# Mutations in a minibinder against an AcrR-family transcriptional regulator

The target was a DNA-binding transcriptional regulator of the AcrR family.

Target sequence: MTRRTVSSRIGGRLPGVSHPRRPDPARRSERSRRAVLAAARELVTELGYAKVSIEAIAARAGVGKQTIYRWWPSKGAVIFDSFLELSEGGDGVRLPDTGDLEADLKTVMRATVAEFADPAFEAPIRALNLEIVGDPALAALYREKLAAPVDEAKKERLRSAQRAGQLAADADLDLVLEVLYAPLHQRWLHRAGPLTPEYADALVEAALRAFAP

Starting binder sequence: SAARITLPVVVPFLRRMADVLEPLESAYTPLKLEQYTQIFLFGYLVESDDPPPVRRDTVRKMLAIGDALRDRRRAGEPFSAERFRARLAEIAA

Here is the predicted structure of the unmutated complex.
Amino acid sequence: MTRRTVSSRIGGRLPGVSHPRRPDPARRSERSRRAVLAAARELVTELGYAKVSIEAIAARAGVGKQTIYRWWPSKGAVIFDSFLELSEGGDGVRLPDTGDLEADLKTVMRATVAEFADPAFEAPIRALNLEIVGDPALAALYREKLAAPVDEAKKERLRSAQRAGQLAADADLDLVLEVLYAPLHQRWLHRAGPLTPEYADALVEAALRAFAP
Amino acid sequence: SAARITLPVVVPFLRRMADVLEPLESAYTPLKLEQYTQIFLFGYLVESDDPPPVRRDTVRKMLAIGDALRDRRRAGEPFSAERFRARLAEIAA
């Protein structure tokens, strides 16, 4: 085993002015990804969800099925993603921060019960939930790309409350959100009672007692 | 499907929630309305039996609603329920 240190001579010429004649592999891969999403959106709009297949998407996009499966493990995932608008956020999204955690959470939770109490919301959210139960890849995509920005805004408000001494400094913020929202979802799912502003307030009061500093 | 997801159902819901959410924060409010629009769009595509011309028009309008919300949020514009309702009426026409 012989190692040699070699002095290299530096050429003094600058790079030429020629342009690349072919895209790099990363740009080609991104172009194929966008073609698949466009094909999925077009086909589901033309045929409806039930009649779209991964094979049809692949054919429309000019790729093989395995190219699609590399990025999206299921039909649900690729179709759902084709309508998402991933945003590189400018300013971070945040909930109201008046300095009063109880009041701020009550405002948000009252809006949440208004959302679920509205009969128009039941059909779309039930349809989404039924598809998610049978499709883990869709479930992950929903959590990561649709739900997460809203959940992060909620957690940032809770962090501000921790810094202000209004919530236990060591509180598990995911657990705080579960305590706030899971009873509401259970009541809605089982039709176990009315979803009212008073119910929203009671949930907030219980959660703040549980996670008091 | 047992229930119908249609523009005459979606547009009034978005109007009601725009009023409910306006007092919160301008950036949060359009984000929530975008989330609703995406949930309605996916549910529509799964459940609807509309003929293709109706489906194309409905999808186009729901995407336009989402685009309008996202563009204002990215621009940092304060949310206005009044302006949003006017835009909804224009898109739904």
């Amino acid at each position: 085993m012989t190692r040699r240190t070699v002095s290299s001579r530096i050429g003094g010429r600058l790079p030429g002015v020629s342009h690349p004649r072919r895209p790099d592999p990363a740009r080609r891969s991104e172009r194929s990804r966008r073609a698949v999403l466009a094909a999925a959106r077009e086909l589901v709009t033309e045929l409806g969800y039930a009649k779209v297949s991964i094979e049809a998407i692949a054919a429309r996009a000019g790729v093989g099925k395995q190219t699609i499966y590399r990025w999206w493990p299921s039909k649900g995932a690729v179709i759902f993603d084709s309508f998402l608008e991933l945003s590189e956020g400018g300013d971070g999204v945040r909930l109201p921060d008046t300095g009063d955690l109880e009041a701020d959470l009550k405002t948000v939770m009252r809006a949440t019960v208004a959302e679920f109490a509205d009969p128009a919301f039941e059909a779309p959210i039930r349809a989404l939930n039924l598809e998610i139960v049978g499709d883990p890849a869709l479930a992950a995509l929903y959590r990561e790309k649709l739900a997460a920005p809203v959940d992060e805004a909620k957690k940032e408000r809770l962090r501000s409350a921790q810094r202000a001494g209004q919530l236990a400094a060591d509180a598990d913020l995911d657990l705080v959100l579960e305590v706030l929202y899971a009873p509401l979802h259970q009541r809605w799912l089982h039709r176990a009672g009315p979803l009212t502003p008073e119910y929203a307030d009671a949930l907030v009061e219980a959660a703040l007692r549980a996670f008091a500093p | 499907s047992a229930a119908r997801i249609t523009l005459p159902v979606v547009v009034p819901f978005l109007r009601r929630m725009a009023d409910v959410l306006e007092p919160l924060e301008s950036a949060y409010t359009p984000l929530k309305l975008e989330q609703y629009t995406q949930i309605f769009l996916f549910g529509y595509l799964v459940e609807s039996d509309d003929p293709p011309p109706v489906r194309r028009d409905t999808v186009r309008k729901m995407l336009a609603i989402g685009d309008a919300l996202r563009d204002r949020r990215r621009a940092g514009e304060p949310f206005s329920a009044e302006r949003f309702r006017a835009r909804l009426a224009e898109i739904a026409a």

All structures and binding outcomes came from computational predictions, and none was measured.

## Step 1: R16→A + F42→Y

With R16→A + F42→Y in place, the binder was predicted to fall far behind the starting design, which remained the parent. In the parent, R16 in binder helix 1 formed a salt bridge with target D118, and F42 in helix 2 lay among target Y49, F80, L128, E131 and L138. Alanine cannot form that bridge, and tyrosine adds a hydroxyl to a largely nonpolar site. Either could have been costly, but the variant could not be placed reliably on the target, so its contacts were unknown.

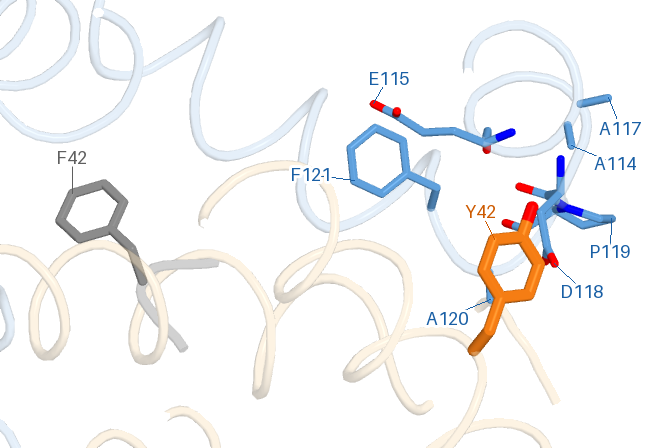
F42→Y, with the variant overlaid on the parent's pose and target residues including E115, D118 and F121 drawn; old side chains are gray, new ones orange and target residues blue. These views use one predicted model apiece and draw its polar contacts as dashes; the text goes by what most predictions agree on, which may be fewer bonds.

## Step 2: P8→A + V10→L

The P8→A + V10→L variant's predicted affinity increased, and it became the parent. Both positions lay in binder helix 1, and neither made a stable contact with the target before or after mutation, so the contacts did not explain the gain. Alanine and leucine generally favor helices more than proline and valine do, and may have steadied the helix carrying the interface residues V9, F13 and R16.

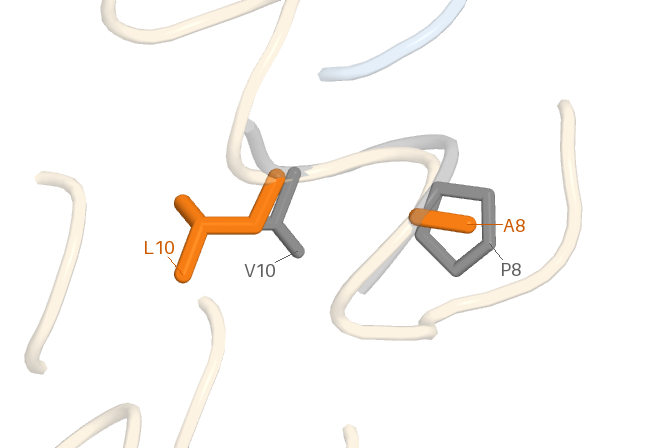
P8→A + V10→L, with no target residue near enough to be drawn.

## Step 3: A3→I + Y36→F

Predicted target engagement with A3→I + Y36→F was comparable to the parent's, and the parent was kept. In binder helix 2, F36 still rested against target E115 and F121 but lacked the tyrosine's hydrogen bond to E115. I3, in the binder's N-terminal loop, made a new contact with target P119, and binder M17 reached target D118. The hydrogen bond therefore seemed dispensable, unless these additions offset its loss.

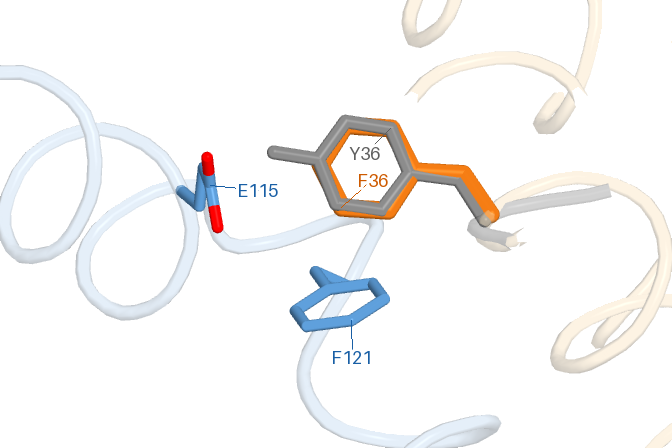
Y36→F beside target E115 and F121.

## Step 4: F13→L + I39→K

Carrying F13→L + I39→K, the binder was predicted to underperform the parent, and the pair was dropped. L13 in helix 1 preserved the phenylalanine's contacts with target D118, A120 and F121. In helix 2, I39 had occupied a hydrophobic patch formed by target F121, P124, I125, L128 and L146. K39 kept I125 and L128 and reached Y142, but lost the rest. A charge in this nonpolar patch was the likelier cause, although the mutations were not separated.

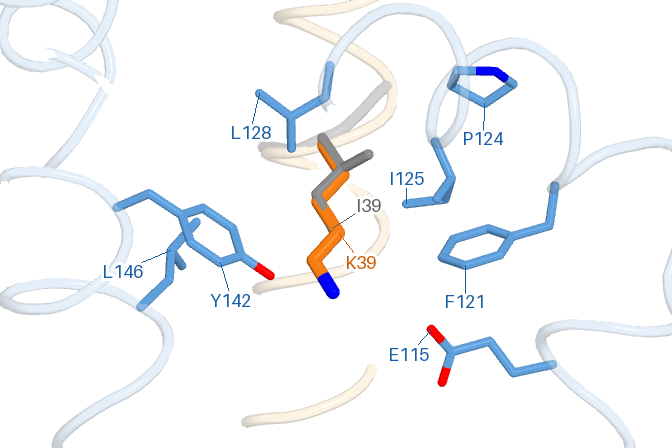
I39→K among target F121, P124, I125, L128, Y142 and L146.

## Step 5: L31→F + R74→H

The L31→F + R74→H variant's computed affinity was maintained, and the parent stayed in place. F31 in binder helix 2 retained the leucine's contacts with target V93, P149 and V150 and added G90. In helix 3, H74 touched target E88 but lost the arginine's hydrogen bond to its backbone. Binder E25 gained a salt bridge with target R94, while binder A27, Y28 and Q38 lost some packing. The gains and losses may have balanced.

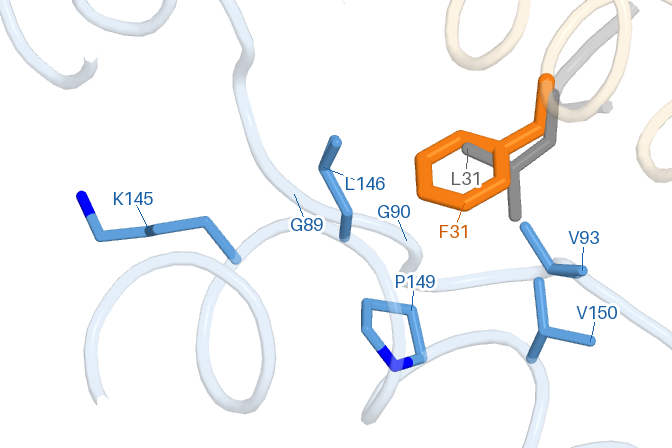
L31→F near target G90, V93, P149 and V150.

## Step 6: Y28→H + Q38→R

Modelled engagement with Y28→H + Q38→R was greatly reduced, and neither mutation was retained. In binder helix 2, Y28 had covered target V93, L95 and V150, whereas the more polar H28 found no lasting partner. Q38 had lain against target L84 and L146; R38 instead touched L86 and hydrogen-bonded to S87. The binder shifted on the target, and its L24, E25 and A27 lost contacts. Lost hydrophobic packing, the longer charged arginine, or both could have displaced it.

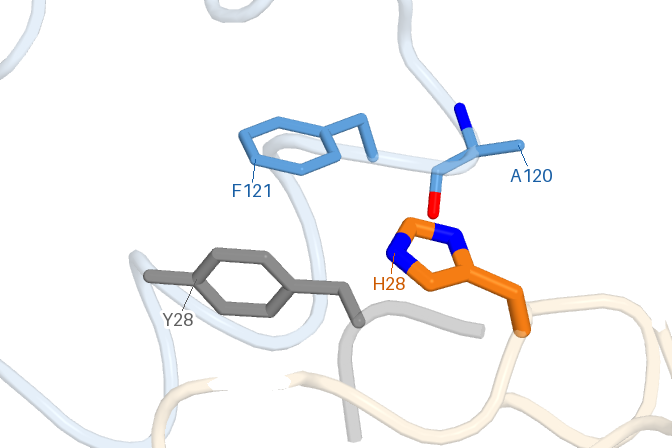
Y28→H, with the parent overlaid on the variant's pose and target A120 and F121 drawn.

## Step 7: I39→S + L63→Y

With I39→S + L63→Y, the binder appeared to bind far less well than the parent in the prediction, and the variant was discarded. The small, polar S39 only grazed target P124 and L128, leaving most of the hydrophobic patch unfilled. Y63 in binder helix 3 kept the leucine's contact with target F83 and added R41. Binder Y28 and L31 also lost target V150. Together with step 4, this suggested that position 39 needed nonpolar bulk, though a cost from Y63 could not be excluded.

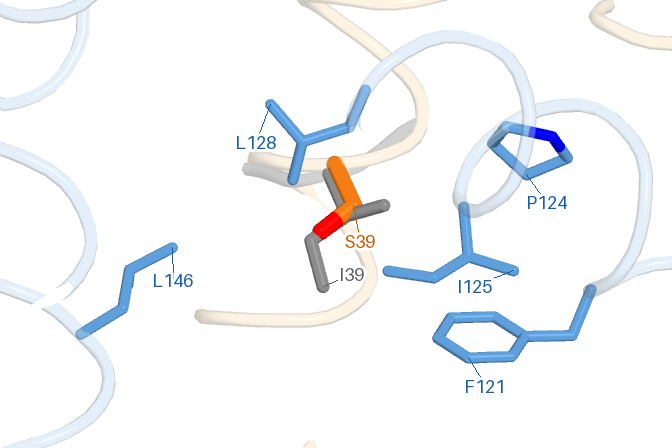
I39→S facing target F121, P124, I125, L128 and L146.

## Step 8: A2→K + Y28→L

The predicted affinity of A2→K + Y28→L was about the same as the parent's, and the pair was not adopted. Binder position 2 stayed clear of the target. L28 kept target V93 but lost L95 and V150, while binder R74 gained a salt bridge with target E88. An aromatic ring at position 28 thus seemed unnecessary. The loss in step 6 may instead have reflected the polarity of histidine or the accompanying R38.

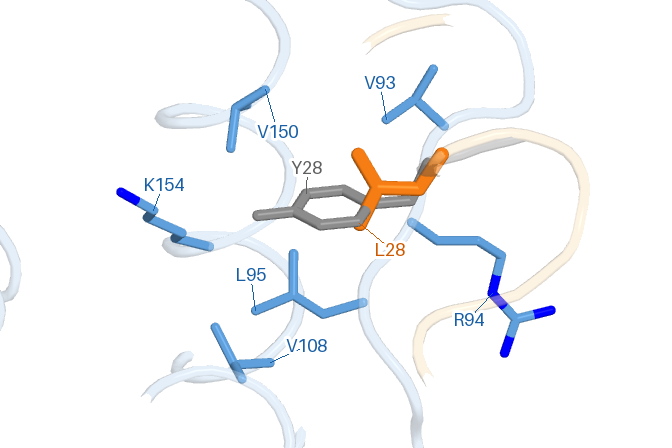
Y28→L near target V93, L95, V108 and V150.

## Step 9: A2→G + E25→P

A2→G + E25→P had little effect on predicted target engagement, so the parent was unchanged. G2, like the alanine, made no persistent contact. In the loop between binder helices 1 and 2, E25 had touched target R94, L95 and P96, and P25 retained L95 and P96. The loop apparently accommodated the rigid proline and did not depend on an acidic side chain near R94.

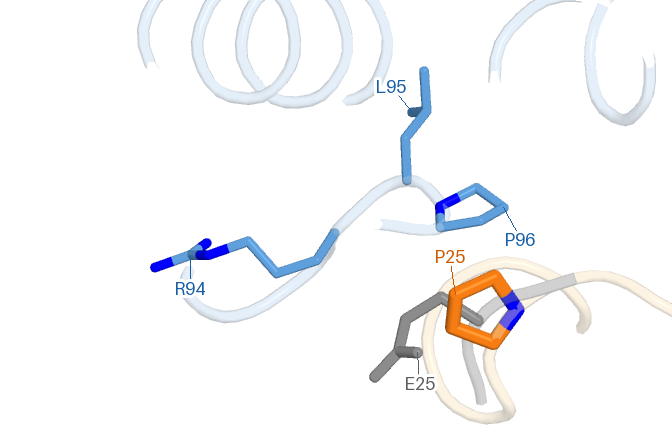
E25→P beside target R94, L95 and P96.

## Step 10: L24→Y + R55→Q

With L24→Y + R55→Q in place, the binder was predicted to trail the parent by a wide margin and was set aside. R55 in binder helix 3 had hydrogen-bonded to the backbone of target T45 and E46, near a helix end where exposed carbonyls suit a positive side chain. The shorter, neutral Q55 merely brushed V44 and G48. In the binder loop, L24 had contacted target P96 and T107, but Y24 kept only T107. The binder also shifted position, and either mutation could have contributed.

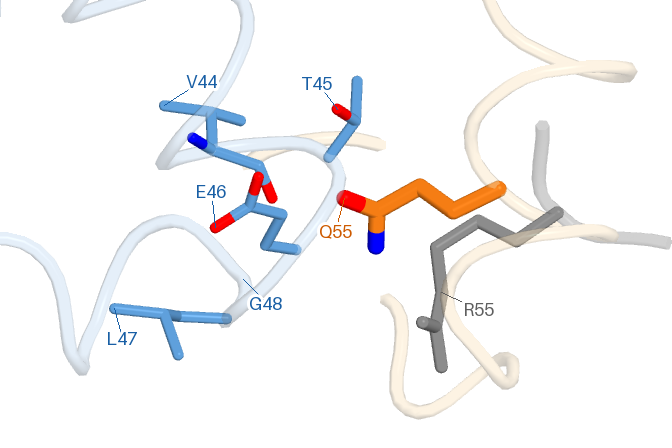
R55→Q next to target V44, T45, E46, L47 and G48.

## Step 11: F13→M + R55→P

The F13→M + R55→P variant's modelled affinity decreased sharply, and the parent was retained. Binder M13 kept target A120 and F121 but lost D118. P55 no longer engaged the target; proline cannot donate the arginine's hydrogen bonds and may also have disturbed helix 3. Both variants lacking R55 had now fared much worse, which suggested an anchoring role, although each carried a second mutation.

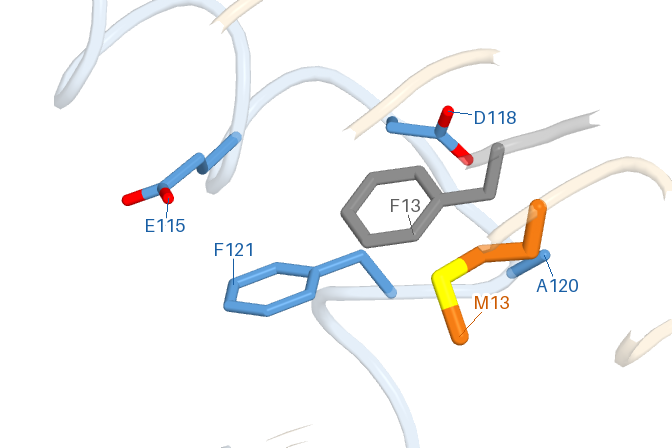
F13→M beside target E115, D118, A120 and F121.

## Step 12: V20→P + P53→A

Computed engagement with V20→P + P53→A was reduced, and the pair was rejected. V20 in binder helix 1 had fitted against target A111 and A114, and P20 lost both. Binder I5 and F13 also lost contacts, consistent with proline distorting the helix and loosening its fit. Position 53 in helix 3 had no stable target contact as either residue, making V20→P the more plausible cause.

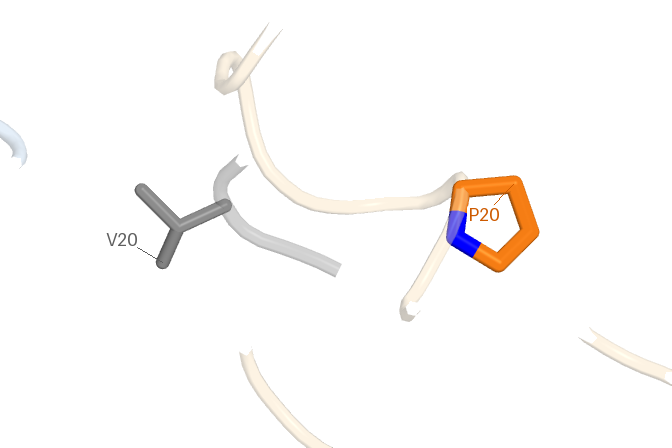
V20→P, with the parent overlaid on the variant's pose and no target residue near enough to be drawn.

## Step 13: L24→F + E25→P

With L24→F + E25→P, the binder was predicted to outbind the parent, and this variant became the new parent. In the binder loop, F24 kept the leucine's contacts with target P96 and T107 and extended to L95, V108 and A111. P25 lay against target L95 and P96, as in step 9. Binder A27, L31 and Q38 lost some packing.

Because E25→P had given no gain in step 9, the phenyl ring probably helped by filling this mostly nonpolar site, perhaps with proline holding the loop in shape. Tyrosine had not made these added contacts in step 10, possibly because of its hydroxyl or the concurrent loss of R55.

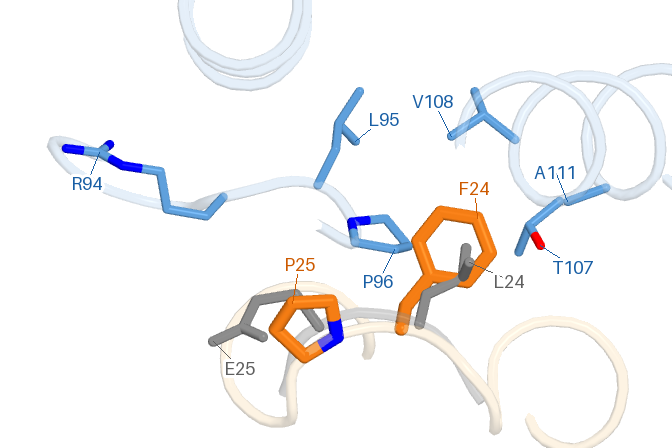
L24→F + E25→P against target R94, L95, P96, T107, V108 and A111.

## Step 14: A3→E + A27→D

The A3→E + A27→D variant's expected affinity was maintained, and it did not replace the parent. Binder A3 had only skimmed target A123, whereas E3 contacted P119. D27 in binder helix 2 firmed up a marginal contact with target V93. Neither acid formed a salt bridge, and both positions were probably exposed enough to tolerate charge.

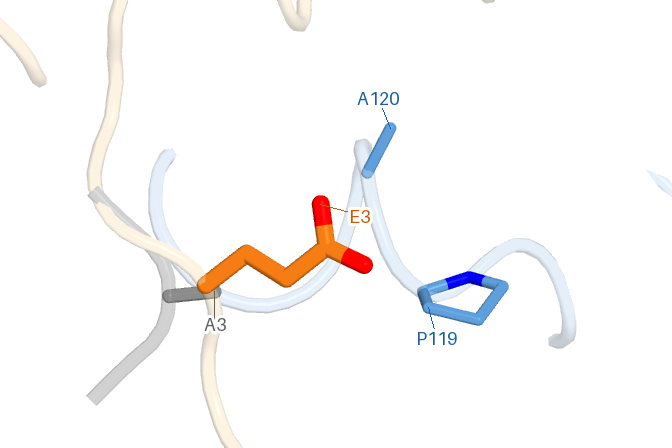
A3→E near target P119 and A120.

## Step 15: V9→T + D67→R

Predicted engagement with V9→T + D67→R was similar to the parent's, and the parent was kept. In binder helix 3, D67 had sat close to the like-charged target E85. R67 removed that pairing and touched target L86, but formed no salt bridge. In helix 1, the more polar T9 weakened the valine's contact with target A120. The two effects may have cancelled, or both may have been small.

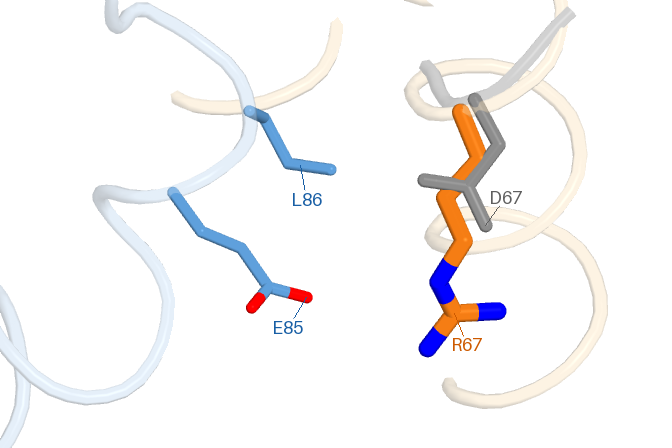
D67→R beside target E85 and L86.

## The best design and the target's preferences

The best design carried P8→A + V10→L from step 2 and L24→F + E25→P from step 13. It had a confidently modelled interface and was predicted to bind better than the starting design.

Final binder sequence: SAARITLAVLVPFLRRMADVLEPFPSAYTPLKLEQYTQIFLFGYLVESDDPPPVRRDTVRKMLAIGDALRDRRRAGEPFSAERFRARLAEIAA

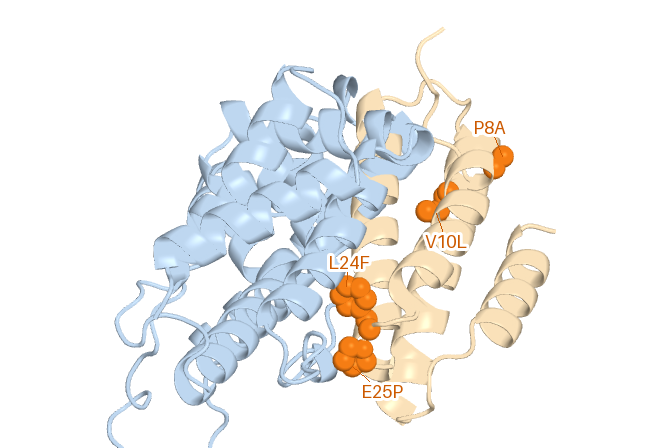
The final complex, with the target pale blue, the binder pale orange and the side chains at P8→A, V10→L, L24→F and E25→P as orange spheres.

Since all mutations were made in pairs, the preferences at single positions remained inferences. The predictions favored a hydrophobic core on binder helix 2, with I39 against target F121, P124, I125, L128 and L146, and F42 among target Y49, F80 and L128. They also favored phenylalanine at binder position 24, between the target's L95–P96 loop and the helix bearing T107, V108 and A111. Arginine suited binder position 55, for the backbone of target T45 and E46, and possibly position 16, for target D118. Helix-forming residues were preferred at binder positions 8 and 10.

Binder positions 2, 3 and 27 were permissive, and positions 28, 31 and 36 accepted other hydrophobic side chains. The predictions argued against charged or small polar residues at binder position 39, proline at position 20, replacement of R55, and the pairs R16→A + F42→Y and Y28→H + Q38→R.